# Shaping a nanobody against a histidine phosphatase family protein

The surface covered by the nanobody ran across exposed strands and the neighbouring helices and loops of its target, a histidine phosphatase family protein from Actinomycetes, or possibly one domain of it.

Target sequence: MILRTGCGPRGRSTAPAVTHPEATHHVERVVGGWHDAQLTPAGLSAAALIARALRAQIPERAEVELFSSDLRRTRQTAEKIADLFGVNPFLDRRLREKSYGQAGGRPQQWLDQRFVPPPAVGERLDHDEGVQGAETKAVWAQRVYAAMDEIVRSPLRTS

Starting nanobody: QVKLEESGGGLVQAGGSLRLSCAASERTFNLYATAWFRQAPGAEREFVAVILWRDGRTYYADSVKGRFTISRDNAKVTVYLQMNNLKREDTAVYFCAVTNIFGDVGKASDFDYWGQGTQVTVSS

The predicted pose of the binder on its target:
Amino acid sequence: MILRTGCGPRGRSTAPAVTHPEATHHVERVVGGWHDAQLTPAGLSAAALIARALRAQIPERAEVELFSSDLRRTRQTAEKIADLFGVNPFLDRRLREKSYGQAGGRPQQWLDQRFVPPPAVGERLDHDEGVQGAETKAVWAQRVYAAMDEIVRSPLRTS
Amino acid sequence: QVKLEESGGGLVQAGGSLRLSCAASERTFNLYATAWFRQAPGAEREFVAVILWRDGRTYYADSVKGRFTISRDNAKVTVYLQMNNLKREDTAVYFCAVTNIFGDVGKASDFDYWGQGTQVTVSS
Repeated sequence: MILRTGCGPRGRSTAPAVTHPEATHHVERVVGGWHDAQLTPAGLSAAALIARALRAQIPERAEVELFSSDLRRTRQTAEKIADLFGVNPFLDRRLREKSYGQAGGRPQQWLDQRFVPPPAVGERLDHDEGVQGAETKAVWAQRVYAAMDEIVRSPLRTS
Repeated sequence: QVKLEESGGGLVQAGGSLRLSCAASERTFNLYATAWFRQAPGAEREFVAVILWRDGRTYYADSVKGRFTISRDNAKVTVYLQMNNLKREDTAVYFCAVTNIFGDVGKASDFDYWGQGTQVTVSS
């Protein structure tokens, strides 16, 4: 999730990345990735605290755009932030966490038994982690950077 | 939730014009795209046109290029389809559809919210 603040037309964007807090897949001990888990009650409370911290650090006069993945847990986090900033979020699938393919929603132990860790030296970005349909780090990074490039390329509206 | 209200359908003679409207309301996320699809009796729903909300880019099906124009009114959160030089082949139920998720658009499966449809009938 990305909170973009503007200081002028096509000026340097400050784009802090915010991770979602506790979600149901953490408590249930299942693989997240693209599994569409929601925030727990504790996660919702933590999202509200995150939103207050961001509101306190960003001047009220700053123009703000909020970008989130379409996953439920990040949308729920984005909504807490959006409410305090008085904005509507933009959703972008390219901002999702890395896909774990067929492992998504399965017990964490299932993934741990099959996961092939990347080598300490060598081809780490294109490494096949042994899970059908999972993204490599290179594929994940490419789509996230493509989304960020499009986000910063568009002018921020000033009020 | 997004609610869609379509209007502007009706009966028109070949060579005539109609303007369809699609108004969106009651949303918590910005819209990404609004599209028009159409479905003739016994046919599959087909893409007509799409507009992207953030930058105003538009795309058209080949069958309507040069005759149809999709446009928006940001203040009203409304999308229009201006249909000129209508042909009998344009007779269909026209649906507006929206998604609030950035991505590829052009297939019905790319859109999450749909209007009820408005009938357009082109007579000879």

Residues are numbered sequentially along each chain, without an antibody numbering scheme. All structures and binding changes were computed by modelling each variant, and none was measured.

The binder's three loops shared the site. In CDR1, Phe29 and Asn30 lay against target Pro89. In CDR2, Arg54 and Arg57 paired with target Glu65 and Glu150, while Ile101 and Phe102 of CDR3 met target Leu91. Each round was compared with the reference, the best design so far, initially the starting nanobody.

## Round 1: R54N

R54N gave a predicted loss. Binder Arg54 had formed a salt bridge with target Glu65, packed against Phe67 and Phe90, and hydrogen-bonded to Ser154, despite the like charge of Arg4 nearby. The variant could not be placed confidently, perhaps because asparagine lacks both reach and charge.

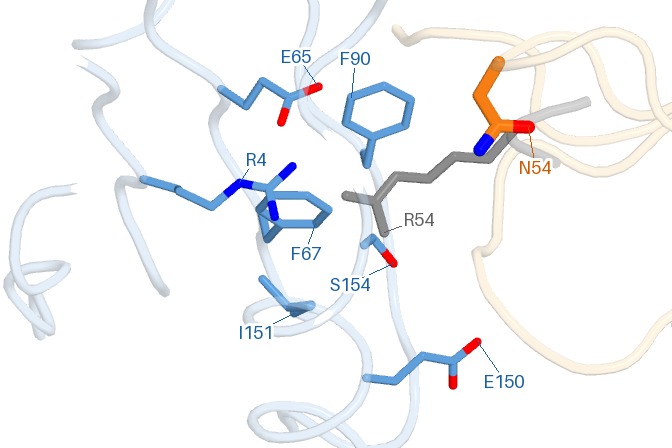
R54N near target Glu65, Phe67 and Phe90, with the old side chain gray, the new one orange and target residues blue. Throughout, dashed lines are the polar contacts of just the one model drawn; only those that persist from model to model count as bonds in the text.

## Round 2: I101H

A predicted gain followed I101H. Histidine kept isoleucine's contacts with target Leu91 and Arg93 and added Asp70, so a polar ring may suit this partly charged patch. Binder Asp112 also gained a salt bridge to target Arg93, and Arg54 packed against Ser154. This variant became the reference.

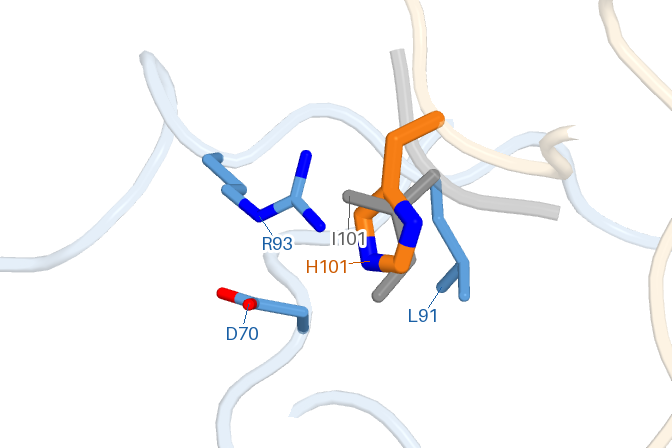
I101H with target Asp70, Leu91 and Arg93.

## Round 3: F29L+D55G+F102I

F29L+D55G+F102I caused a large predicted loss and left no reliable pose. Binder Phe29 had rested on target Arg75, Glu79, Pro89 and Leu91, and Phe102 on Phe67, Phe90, Asp92 and Glu150, whereas Asp55 only grazed the target. Removing two rings plausibly cost packing, though no mutation was isolated.

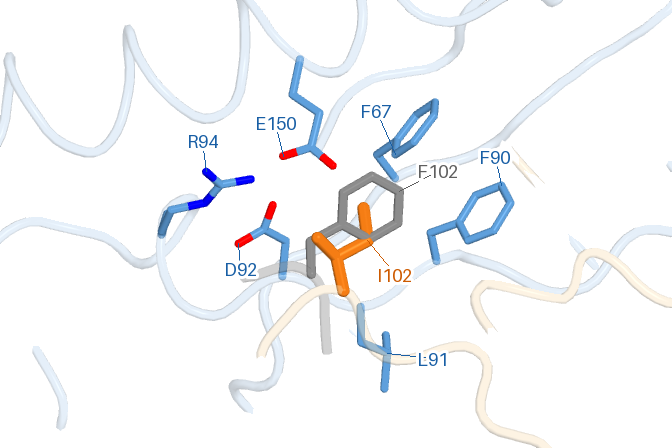
F102I with target Phe67, Phe90, Leu91 and Asp92.

## Round 4: T28K

T28K produced a predicted loss. Threonine had touched target Glu79, but lysine merely brushed Phe85 to Asn88 in a shifted pose. Binder Phe29 lost target Arg75, Glu79 and Pro89, which apparently outweighed its new contact with Asn88 and new hydrogen bonds from binder Asn100.

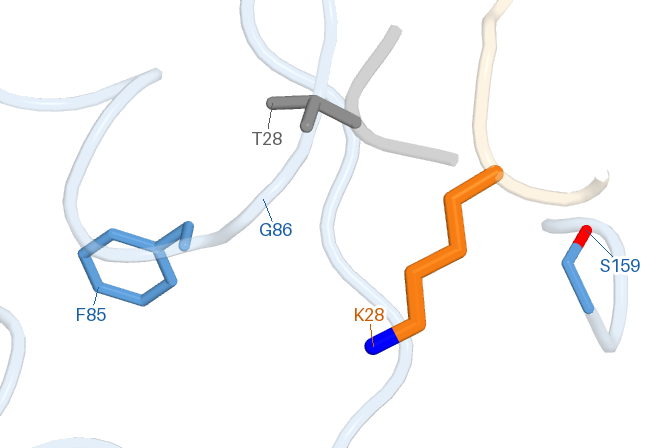
T28K near target Phe85 and Gly86, with the old binder superimposed on the new pose.

## Round 5: F29Y+R54W+N100Q

The result of F29Y+R54W+N100Q was a predicted loss. Binder Tyr29 added a hydrogen bond to target Glu79, and Gln100, like asparagine, hardly reached Leu91. Binder Trp54 still covered target Phe67 and Phe90 but gave up the Glu65 salt bridge and bonds to the Glu150 and Ile151 backbone, a possible cause of the loss.

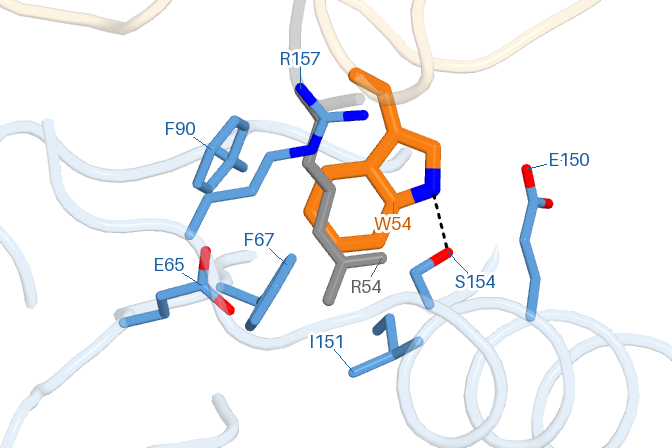
R54W with target Glu65, Phe67, Phe90 and Ser154.

## Round 6: D55Y

D55Y brought a large predicted loss, with no dependable pose. Binder Asp55 had only skimmed target Ser154 and Pro155, so its contacts did not explain the result.

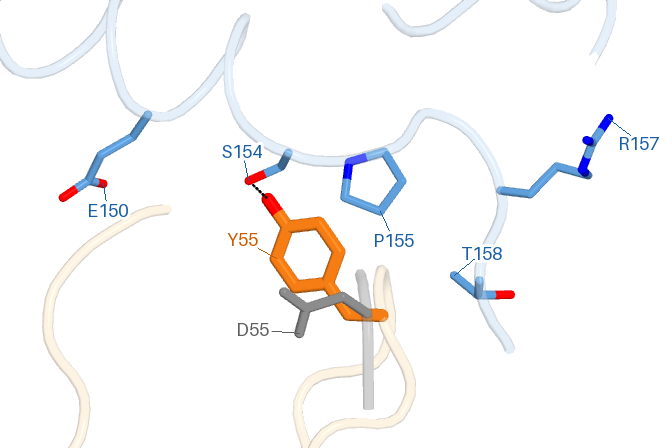
D55Y beside target Ser154 and Pro155.

## Round 7: R54K+H101E+F102N

For R54K+H101E+F102N, the predicted loss was large, and the binder's placement became uncertain. Lysine kept the charge at position 54 but offered fewer hydrogen-bond donors, Glu101 put an acid where histidine had met target Asp70, and Asn102 removed an aromatic contact. Any of these could have contributed.

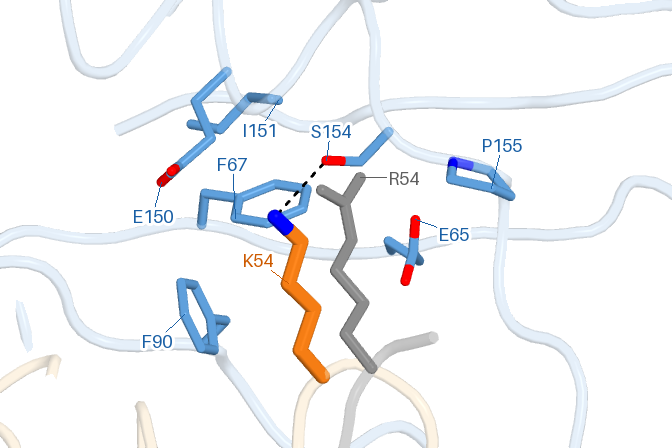
R54K with target Glu65, Phe67, Phe90 and Glu150.

## Round 8: F29W+Y32F+R54Y

F29W+Y32F+R54Y led to a large predicted loss. No trustworthy pose emerged in which to judge the bigger ring at binder position 29. Phe32 lacked the hydroxyl that had bonded to target Glu150, and Tyr54 could not form a salt bridge with Glu65, so weaker polar anchoring was one possibility.

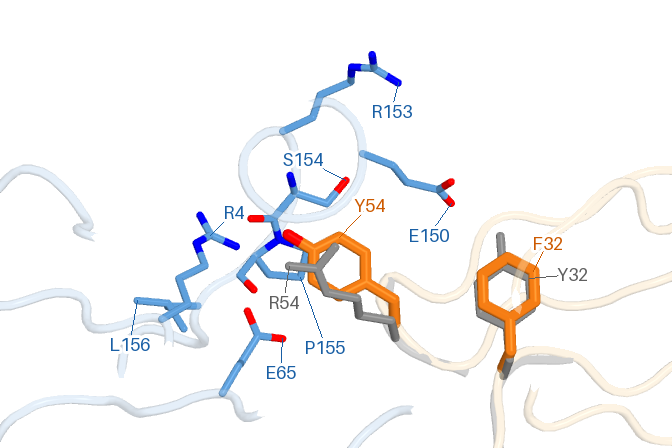
R54Y and Y32F near target Glu65 and Glu150, overlaid on the earlier design's pose.

## Round 9: N100K

With N100K came a large predicted loss and no confident placement. Binder Asn100 had made only slight contact with target Leu91, which offered no clear explanation.

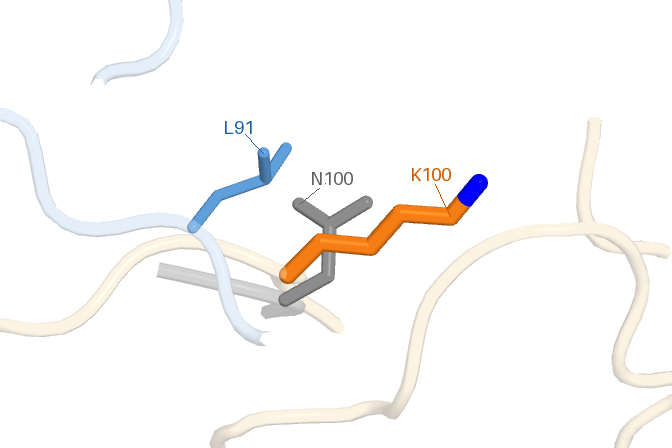
N100K beside target Leu91.

## Round 10: T28K+F29W+N100K

T28K+F29W+N100K yielded a predicted gain. Binder Trp29 kept phenylalanine's partners, added target Ser68 and Phe90, and hydrogen-bonded to Glu79. Lys100 now packed against target Leu91, while Lys28 left Glu79 and grazed Asn88 and Pro89. Binder Arg27 and His101 gained hydrogen bonds to target Asn88 and Arg93, respectively.

Each lysine had been unfavorable alone, so the effects seemed to depend on context. The broad indole was a plausible contributor, but this round could not assign credit. All three mutations entered the reference.

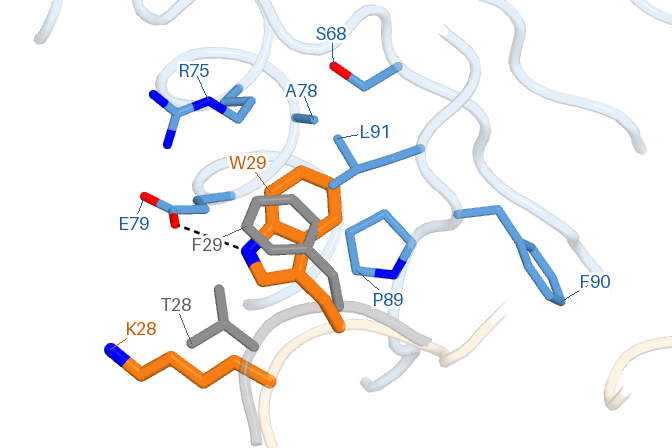
F29W and T28K with target Ser68, Arg75, Glu79, Pro89 and Phe90.

## Round 11: W29Y

W29Y resulted in a predicted loss. Tyrosine retained the hydrogen bond to target Glu79 but no longer packed against that residue, Ser68 or Phe90. Ring area therefore seemed to matter beyond the hydrogen bond.

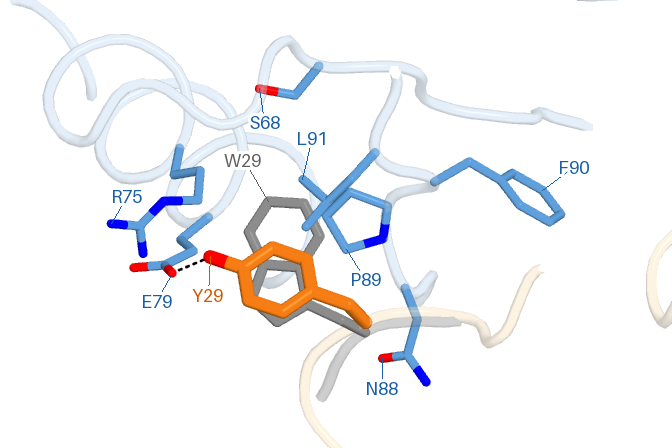
W29Y with target Ser68, Arg75, Glu79 and Phe90.

## Round 12: W29V

A large predicted loss accompanied W29V, and the pose was unresolved. Valine, although hydrophobic, was probably too small to span from the target's Arg75 and Glu79 to Leu91 as tryptophan had.

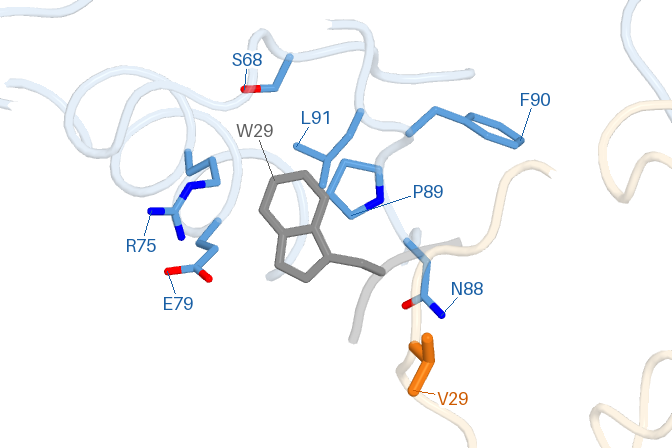
W29V near target Arg75, Glu79 and Leu91, overlaid on the earlier design's pose.

## Round 13: R54V

R54V gave a large predicted loss. The pose moved, and valine only brushed target Arg157. Gone were arginine's salt bridge to Glu65, its packing against Phe67 and Phe90, and its bonds to the target backbone, again suggesting a need for its length and polar tip.

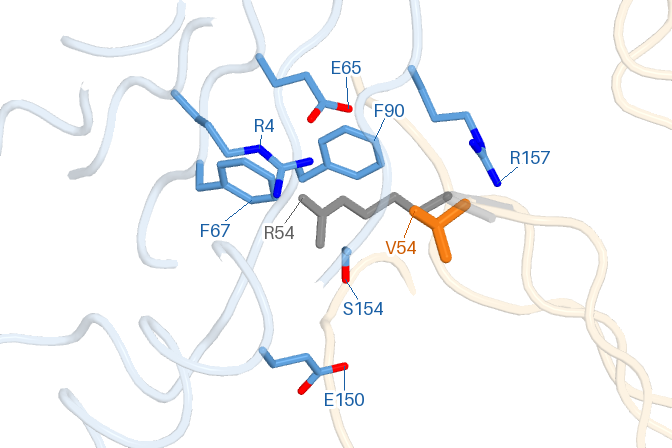
R54V with target Glu65, Phe67, Phe90 and Arg157.

## Round 14: W29S

The predicted loss from W29S was large, with no credible pose. Serine can donate a hydrogen bond, but presumably could replace neither tryptophan's reach to target Glu79 nor its packing surface.

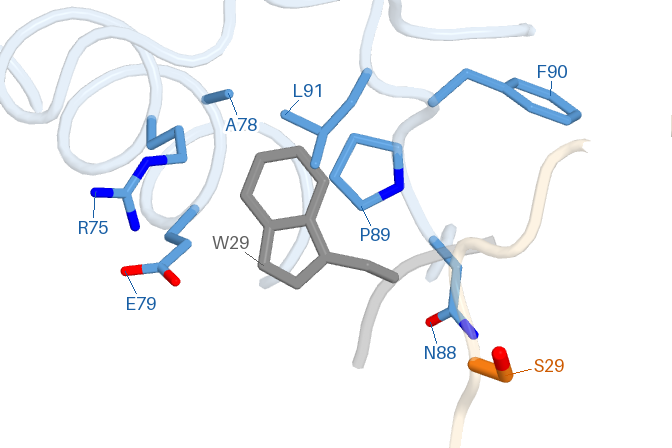
W29S near target Glu79, Pro89 and Leu91, overlaid on the earlier design's pose.

## Round 15: R27G

R27G delivered a predicted gain. Binder residue 27 bonded to target Asn88 through its backbone both before and after, so the contacts did not explain the change. Glycine may have let CDR1 settle more easily. The mutation joined the reference.

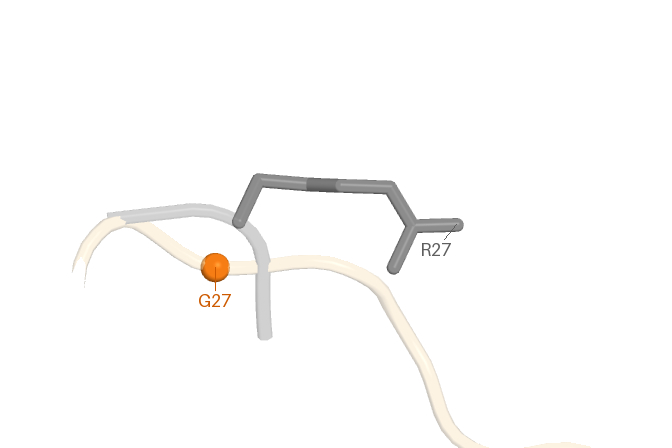
Close-up of R27G, with no target residue near enough to be drawn.

## Round 16: W29G+R54T+F102Y

W29G+R54T+F102Y incurred a large predicted loss and could not be positioned reliably. Gly29 removed the indole, Thr54 removed the salt bridge to target Glu65, and Tyr102 added a hydroxyl to the ring that had met Phe67 and Phe90. The first two echoed earlier losses, leaving tyrosine's own effect unknown.

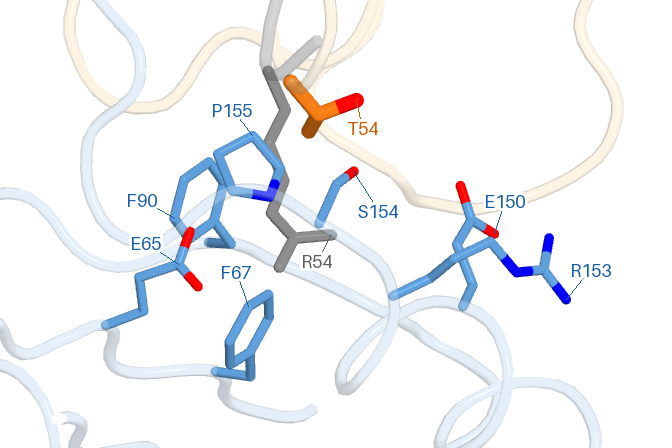
R54T near target Glu65, Phe67 and Phe90, overlaid on the earlier design's pose.

## The final design and the target's preferences

The best design, from round 15, carried R27G+T28K+F29W+N100K+I101H. It showed a large predicted gain over the starting nanobody and a confidently modelled interface.

Final nanobody: QVKLEESGGGLVQAGGSLRLSCAASEGKWNLYATAWFRQAPGAEREFVAVILWRDGRTYYADSVKGRFTISRDNAKVTVYLQMNNLKREDTAVYFCAVTKHFGDVGKASDFDYWGQGTQVTVSS

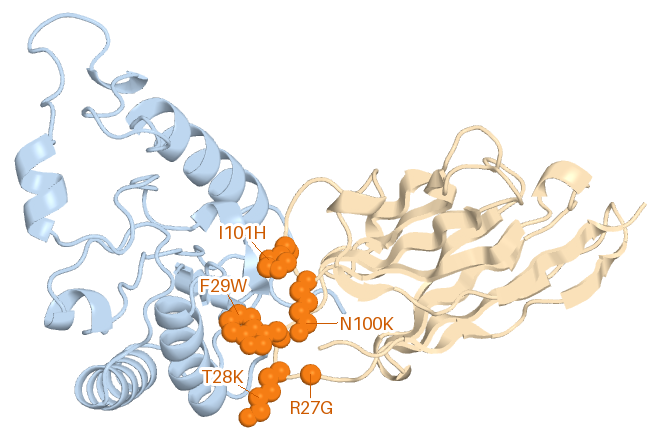
The final complex, with the target pale blue, the binder pale orange and side chains that differ from the start as orange spheres.

The predictions favored a large aromatic at binder position 29, with tryptophan covering the patch between target Glu79 and Leu91. At 54 they favored arginine, which could pair with target Glu65, lie across Phe67 and Phe90, and bond to the backbone near Glu150. Histidine was preferred to isoleucine at 101, beside target Asp70 and Arg93, and glycine to arginine at 27.

Binder Phe102 and Tyr32 looked worth keeping, although they were changed only in combinations. Binder Asn30, Arg57 and Asp112 supplied polar contacts but went untested. The predictions argued against small side chains at 29, replacing Arg54, tyrosine at 55, and introducing lysine at 28 or 100 on its own.